Target, a DUF424 family protein from Thermoprotei: MADLYSLKIIKTESSKTVLVCDAELLGKKFTESKGVLDISEEYYGGEIVEEEAVMTELINADYISLVGERSVNLGVKSGMIHPEAVTRISGIPYAIFVNTLF

Starting binder, a nanobody of 124 residues: QVQLQESGGGLVQAGGSLKLSCTASGLVSRILAMGWFRQIARKKREFVASIIVATGSTNYLDSVKGRFIISRDDAKNTLYLQMNSLKPEDTAVYYCAAVIPSPDNLALIEPPYWGQGTQVTVSS

Co-folded model of the target and the binder:
Amino acid sequence: MADLYSLKIIKTESSKTVLVCDAELLGKKFTESKGVLDISEEYYGGEIVEEEAVMTELINADYISLVGERSVNLGVKSGMIHPEAVTRISGIPYAIFVNTLF
Amino acid sequence: QVQLQESGGGLVQAGGSLKLSCTASGLVSRILAMGWFRQIARKKREFVASIIVATGSTNYLDSVKGRFIISRDDAKNTLYLQMNSLKPEDTAVYYCAAVIPSPDNLALIEPPYWGQGTQVTVSS
Repeated sequence: MADLYSLKIIKTESSKTVLVCDAELLGKKFTESKGVLDISEEYYGGEIVEEEAVMTELINADYISLVGERSVNLGVKSGMIHPEAVTRISGIPYAIFVNTLF
Repeated sequence: QVQLQESGGGLVQAGGSLKLSCTASGLVSRILAMGWFRQIARKKREFVASIIVATGSTNYLDSVKGRFIISRDDAKNTLYLQMNSLKPEDTAVYYCAAVIPSPDNLALIEPPYWGQGTQVTVSS
């Protein structure tokens, strides 16, 4: 069974944001004293895709948000995410990439 | 919310050096990344250098590599840009920027916060 991801792309006049989470995490919310990780379908819900589509869209993104073990691993594999930038909330890994090439 | 204030700009001869500072206040503990951008009149704002707060990893515009050094003093919440071997084409308004996660959701990013800018003028 192929691993599935939710892939959402948000474009503005000057930026491309790519939001990816492990598909089974959609709709879940994780809270610690330091903050909230809310994987709402409103913001994260996109097209359900396999790895190749995710890897294609991570290239040239200005902002990337990745949530979940598989999604974060794709970010590291693509070279867009430094492994040291991976953080966890309630055991769930997440990572953010910031690039302002425009 | 984060407020950023740049300083250290001025007039310098080609080949000279300047050190820019950017002091952050407000929700500084949440800053994920900081950077320097510059804007030459009638052009889009251009990336110069960035630093990832958690890792110290840096990135530079190719044309400034080896000449500019970004650094950060965590205790003072101050970002620095050491600019060496300055050229007339480095003349611009330099802006400090900071990126923080949304206060409502750590997975989302707010648009970058910007300082007011500091003018750097390099004479030939």

The site was a largely hydrophobic surface of the target, formed by strand residues including V36, Y63, Y94, I96 and V98 and bordered by helical Y43 and Y44. The binder reached it mainly through CDR3, with L32 contributing from CDR1. Numbering runs sequentially along each chain and follows no antibody scheme, and all replacements were in the binder. Structures and effects alike came from computation, not from experiment.

## Mutant 1

N105Y+L106K, in CDR3, made the binder much less likely to bind than the starting design, by the model, and left no reliable pose. N105 had hydrogen-bonded to the backbone of target D38, while L106 had lain against target V36, I89 and Y94. Lysine presumably brought a charge into nonpolar surroundings, and tyrosine could not reproduce the short amide of asparagine.

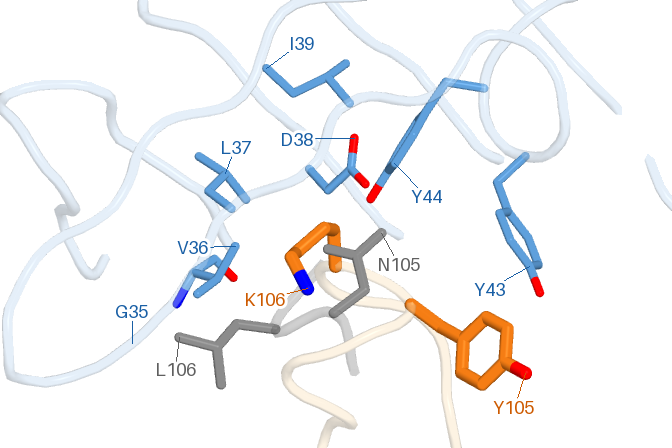
N105Y+L106K near target V36, L37 and D38, with old side chains gray, new ones orange and target residues blue. Dashes in these pictures mark polar contacts in a single prediction; the discussion ignores those that don't recur across predictions.

## Mutant 2

With N105L+L106W+L108A, the model judged binding far less likely and could not place the binder with confidence. Leucine removed the hydrogen-bonding side chain at 105, and alanine shortened the residue that had rested on target Y43. Tryptophan kept 106 hydrophobic but may have been too large.

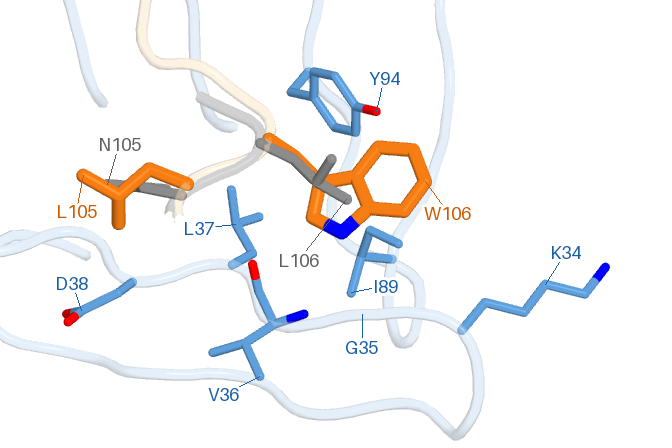
N105L and L106W beside target V36, D38, I89 and Y94.

## Mutant 3

L32Y+D104A+L108P was also much less likely to bind, by the model, and its pose was uncertain. Binder L32 had contacted target I96, whereas D104 had only grazed target V36. A bulky ring at 32, or a proline restricting the CDR3 backbone at 108, could have disturbed the fit.

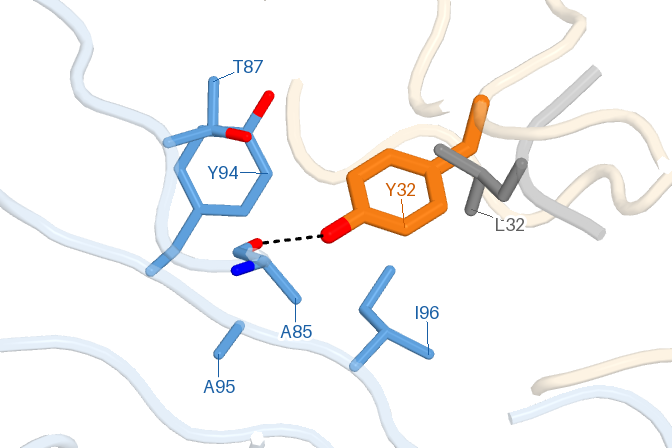
L32Y near target Y94, A95 and I96.

## Mutant 4

A33V+L106I was more likely to bind, by the model, and became the working design. Isoleucine kept the main-chain hydrogen bond to target V36 and the contact with Y94, exchanging target G35 and I89 for K34 and L37. Its branching near the backbone suits an extended conformation, which may have favored pairing with the target strand.

Nearby, binder N105 gained contact with target Y43, A107 shifted from target Y44 to Y94, and the backbone of I109 bonded to target Y63, although V99 lost target V98. V33, in CDR1, made no lasting contact, but an indirect contribution could not be excluded.

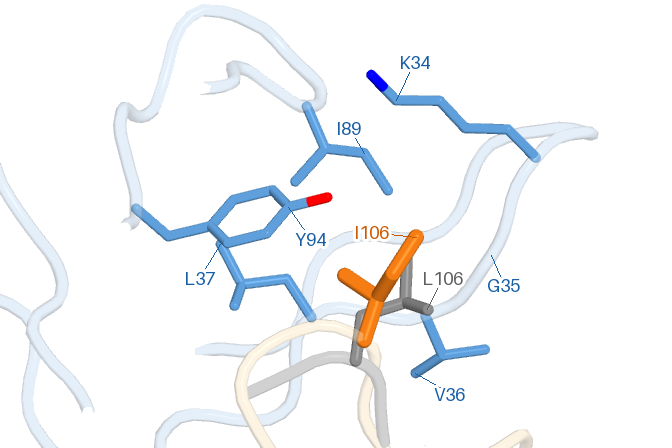
L106I among target K34, V36, L37 and Y94.

## Mutant 5

Modelled binding became far less likely with R30N+I106P+A107G, and no dependable pose emerged. Proline has no amide hydrogen, a probable handicap where the backbone bonded to target V36. Glycine may have loosened the loop where A107 had bonded to target S65 and touched Y94. Binder R30 had only brushed target K34.

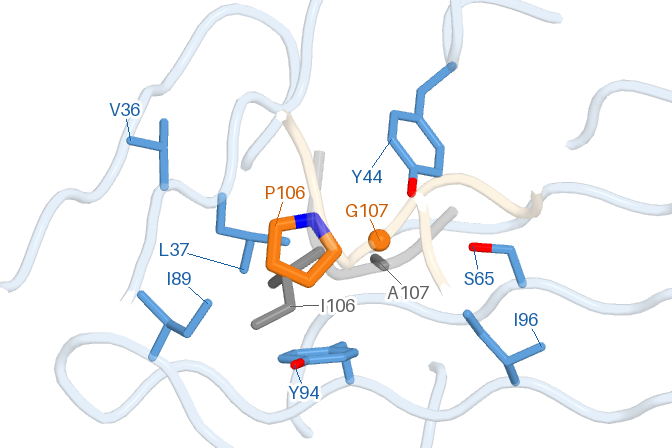
I106P and A107G near target V36, S65 and Y94.

## Mutant 6

V28I+T55L+P101S raised the likelihood of binding, by the model, and all three replacements were carried forward. In CDR2, leucine met target H82 as threonine had, offering more nonpolar surface to the ring. Binder I28 had no steady partner, and S101 came just within reach of target I96. Binder V99 regained target V98 and L108 added target Y44, so a subtle resettling of CDR3 may have helped.

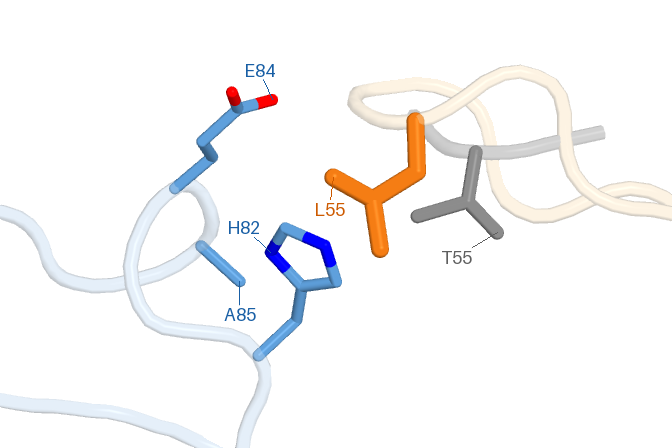
T55L beside target H82, E84 and A85.

## Mutant 7

I106P+L108A was, by the model, much less likely to bind than the working design. Proline still touched target Y94 and reached I89, but lost V36, L37 and the main-chain hydrogen bond. Alanine retained target Y43 without Y44. Farther away, binder F47 and S50 parted from target T100, and A97 from target F102. New backbone bonds from binder 107 and 109 to target Y44 and Y43 apparently did not compensate.

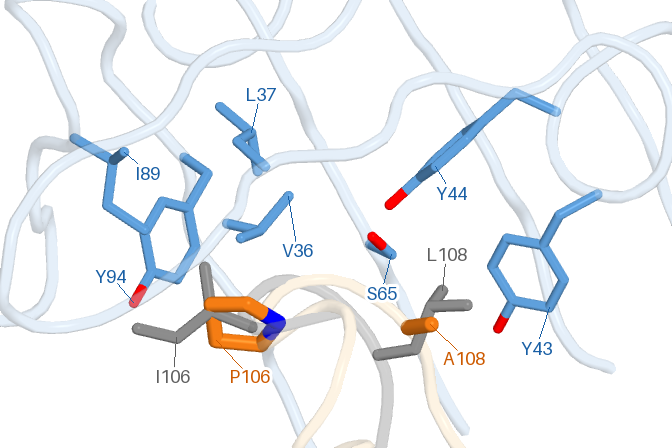
I106P and L108A near target V36, Y43, Y44 and Y94.

## Mutant 8

The model rated V99L+N105S+P112V far less likely to bind and found no convincing pose. Binder V99 had contacted target V98, and both V99 and P112 had met target F102. The replacements there stayed hydrophobic but changed shape. Serine remained polar, yet may have been too short to reach the backbone of target D38.

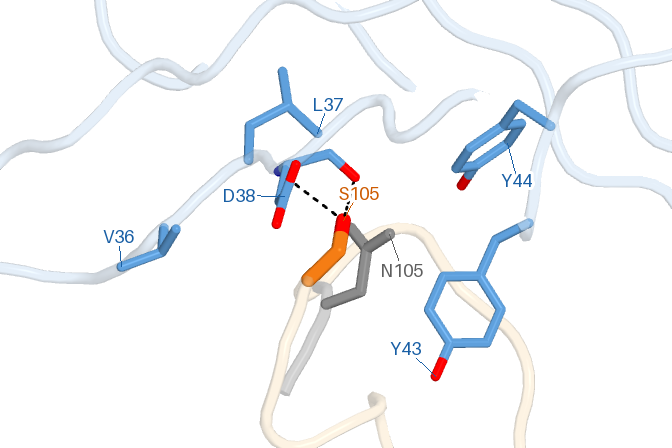
N105S near target D38, Y43 and Y44.

## Mutant 9

After V33P+S50N+I106A, binding was much less likely in the model, with the placement unresolved. Alanine removed most of the side chain that had lain against target V36, L37 and Y94. Binder V33 by now touched target F102, and S50 touched target T100, so the other replacements may have disturbed a second patch.

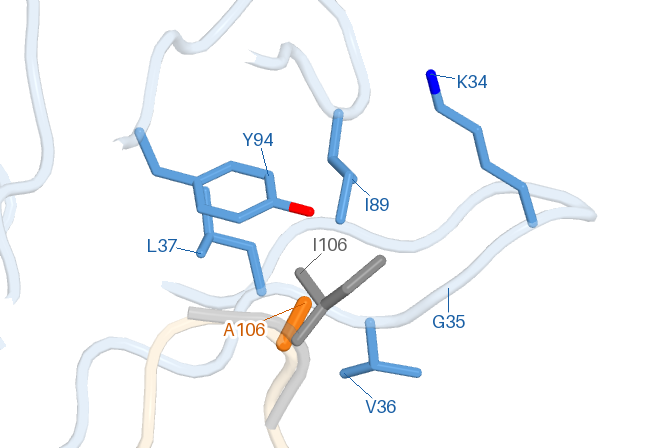
I106A among target V36, L37 and Y94.

## Mutant 10

D104R+L108G was less likely to bind, by the model. Arginine, like the aspartate before it, only skimmed the target. Glycine gave up the packing of leucine against target Y43 and Y44, while binder N105 lost its packing on target Y43 and I109 lost target V98. New hydrogen bonds to both tyrosines did not rescue the mutant, suggesting that their rings were better served by nonpolar contact.

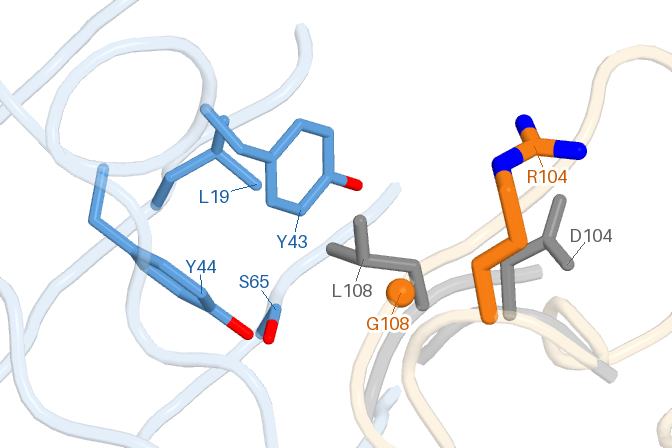
D104R and L108G, with target L19, Y43 and Y44.

## Mutant 11

For L55T+D104R+I106P, the modelled chance of binding fell sharply. Threonine touched target H82 and E84, and arginine formed a hydrogen bond to target Y43. Proline, however, again lost the main-chain bond to target V36 and the packing on V36 and L37. The recurrence pointed to strand pairing as important, although proline was never tested alone.

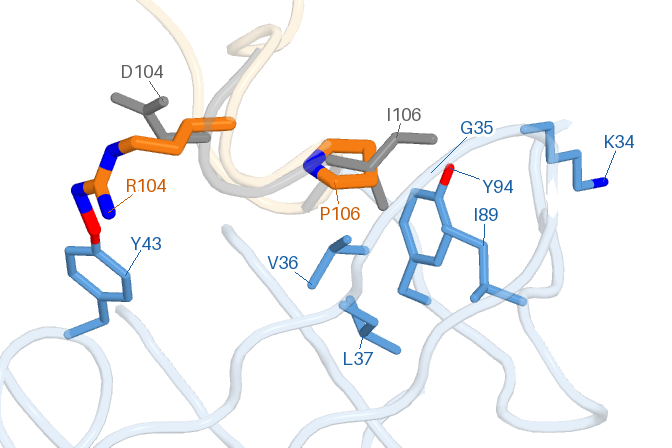
D104R and I106P near target V36, L37, Y43 and Y94.

## Mutant 12

N59A+A97G+L108F left the binder much less likely to bind, by the model. Alanine removed a CDR2 hydrogen bond to target T100, and glycine at 97 scarcely reached target F102. Phenylalanine, despite its size, contacted target Y43 but no longer Y44, perhaps because a flat ring fitted less well than branched leucine.

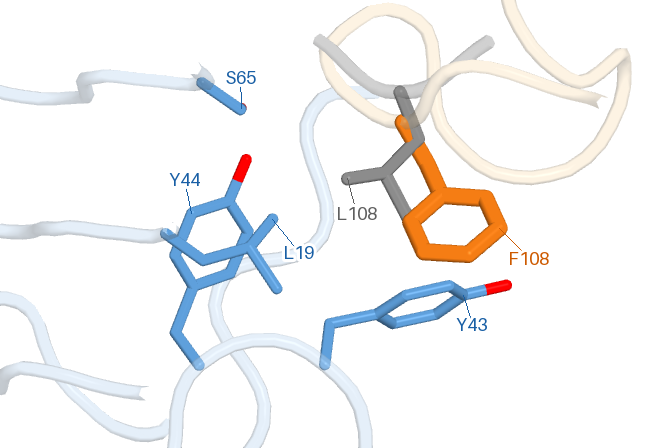
L108F beside target L19, Y43 and Y44.

## Mutant 13

By the model, L55K+I106M+P112E was far less likely to bind, and no pose could be trusted. Charged side chains replaced the nonpolar ones that had faced target H82 and F102, and burying them would probably have been costly. Methionine preserved the hydrophobicity of 106 but lacked the branching of isoleucine.

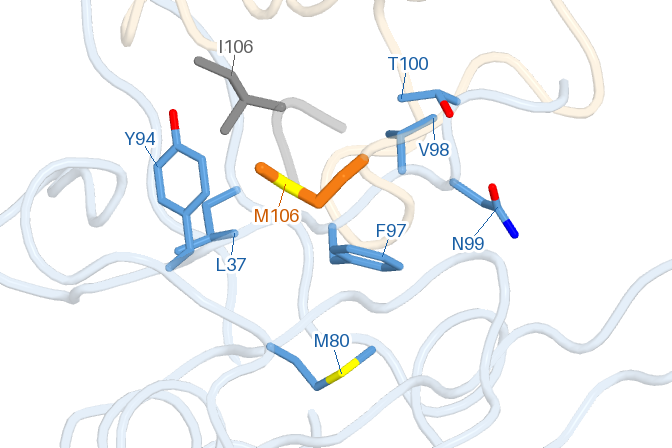
I106M laid onto the earlier design's pose, with target L37, Y94 and V98 among the residues drawn.

## Mutant 14

R30L+S50V+I106L lowered the likelihood of binding in the model. Leucine at 106 kept the main-chain bond to target V36, but traded packing on V36 and L37 for G35 and I89. Binder 30 lost the hydrogen bond it had by then formed to the backbone of target K34, while V50 still touched target T100. Together with mutant 4, this suggested a preference for isoleucine at 106 without isolating it.

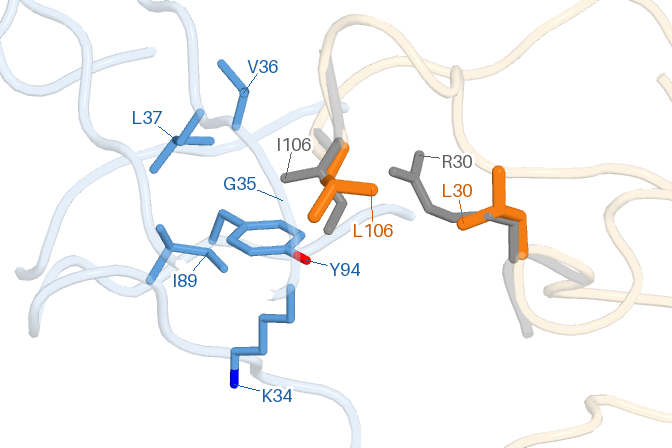
R30L and I106L near target K34, G35, V36 and Y94.

## Mutant 15

I106V+L108V+I109L proved much less likely to bind, by the model. V106 preserved the main-chain bond and its packing partners, and L109 still met target Y63, I96 and V98. V108 lost target Y44, while binder N105 lost target Y43 and S50 lost target T100. Shorter side chains may have packed more loosely, but these modest changes did not fully explain so large a decline.

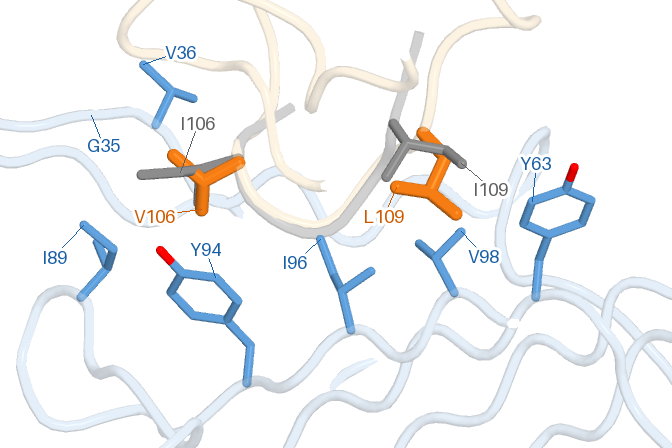
I106V and I109L near target V36, Y63, Y94 and I96.

## Mutant 16

With R30Y+I52N+I109P, the binder was more likely to bind, by the model, and this became the working design. Proline kept target Y63 and I96 while giving up V98. Binder I106 additionally reached target I89, and L108 reached target L19, so the rigid ring may have held the loop in a favorable shape.

Neither Y30 nor N52 had a steady target partner, and the bond to target K34 disappeared, as did the contact of binder S50 with target T100. The improvement could not be assigned to one replacement.

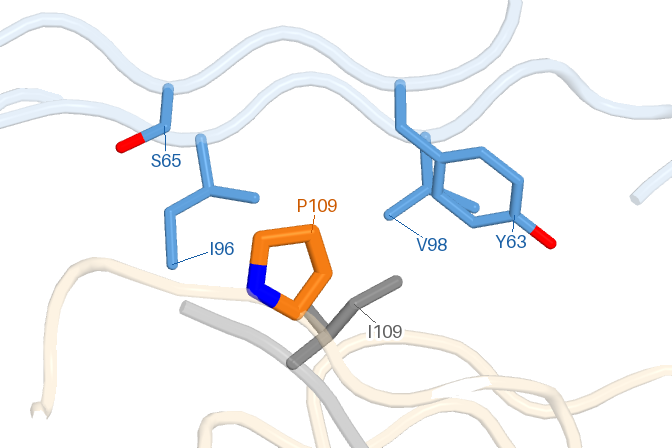
I109P beside target Y63, I96 and V98.

## Mutant 17

The model found I106W+P112Y much less likely to bind and gave it no secure pose. Isoleucine had fitted among target V36, L37, I89 and Y94, and binder P112 had rested on target F102. Large aromatic rings may have crowded either place; tryptophan at 106 had also accompanied the decline in mutant 2.

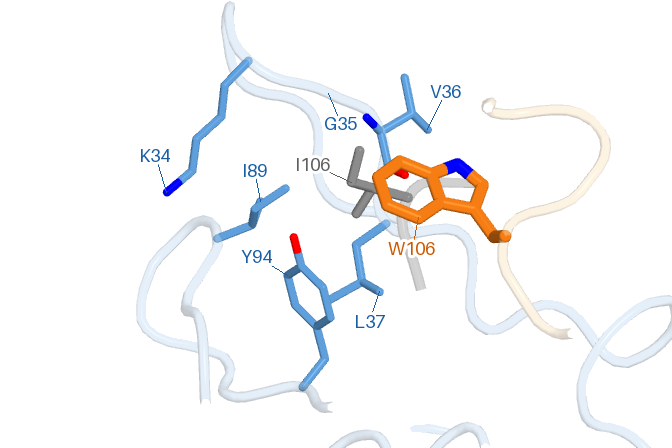
I106W laid onto the earlier design's pose, among target V36, L37, I89 and Y94.

## Mutant 18

L32I+V33F+N59L made binding far less likely, by the model. I32 retained target I96, but F33 met target T100 instead of V98 and F102, and L59 hardly reached T100. Binder A97 and V99 also lost target F102, and framework F37 lost target L101. The larger ring at 33 may have displaced the target's C-terminal tail.

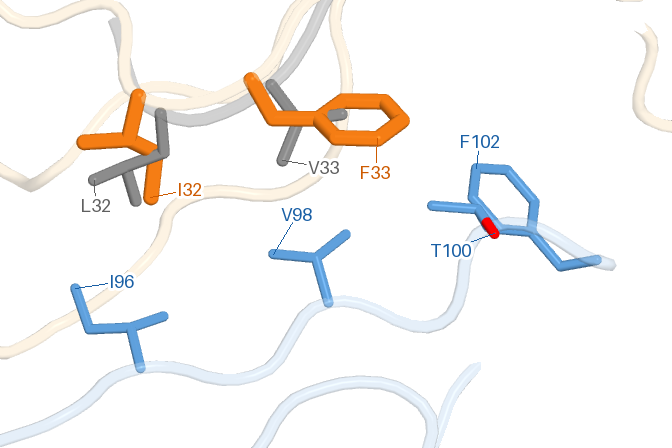
L32I and V33F near target I96, V98, T100 and F102.

## Mutant 19

N59K+A107I+P109Y was much less likely to bind, by the model, and its orientation remained uncertain. Isoleucine added bulk where binder A107 had sat against target Y94 and bonded to S65. Tyrosine replaced the compact ring facing target Y63 and I96, and lysine put a charge beside target T100. Crowding along CDR3 was a plausible cause.

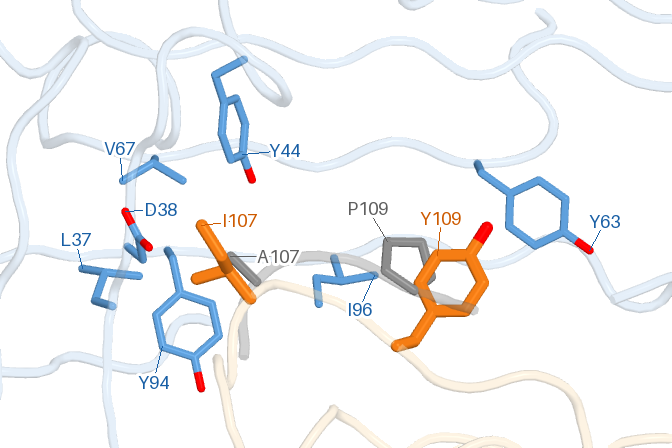
A107I and P109Y near target Y44, Y63, Y94 and I96.

## The final design and its site

The best design was mutant 16, carrying V28I+R30Y+A33V+I52N+T55L+P101S+L106I+I109P. By the model, it was far more likely to bind than the starting design, and its interface was predicted with confidence.

Final sequence: QVQLQESGGGLVQAGGSLKLSCTASGLISYILVMGWFRQIARKKREFVASINVALGSTNYLDSVKGRFIISRDDAKNTLYLQMNSLKPEDTAVYYCAAVISSPDNIALPEPPYWGQGTQVTVSS

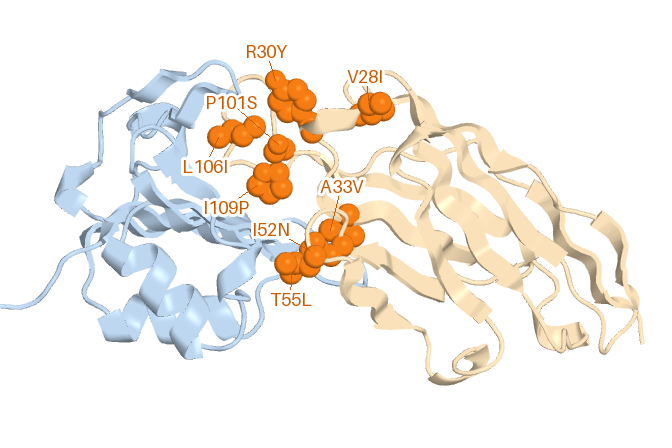
The whole final complex, with the target pale blue, the binder pale orange and the side chains that differ from the start as orange spheres.

The predictions favored a CDR3 that paired with the target strand at V36 and covered the neighboring hydrophobic surface. The preferred binder residues were asparagine at 105 for the backbone of target D38, isoleucine at 106 for target V36, L37, I89 and Y94, and a small alanine at 107 near target S65. Leucine at 108 suited target L19, Y43 and Y44, and proline at 109 suited target Y63 and I96.

At the target's tail, the predictions favored compact nonpolar binder residues around F102, namely V33, A97, V99 and P112, with framework F37 and F47 against target L101 and N59 beside target T100. Binder leucines at 32 and 55 covered target I96 and the H82 region, respectively.

Because replacements always came in groups, the cautions remain inferences. The predictions argued against proline, charge or marked size changes at binder 106, against shortening 108, and against bulky rings or charges around the target's tail.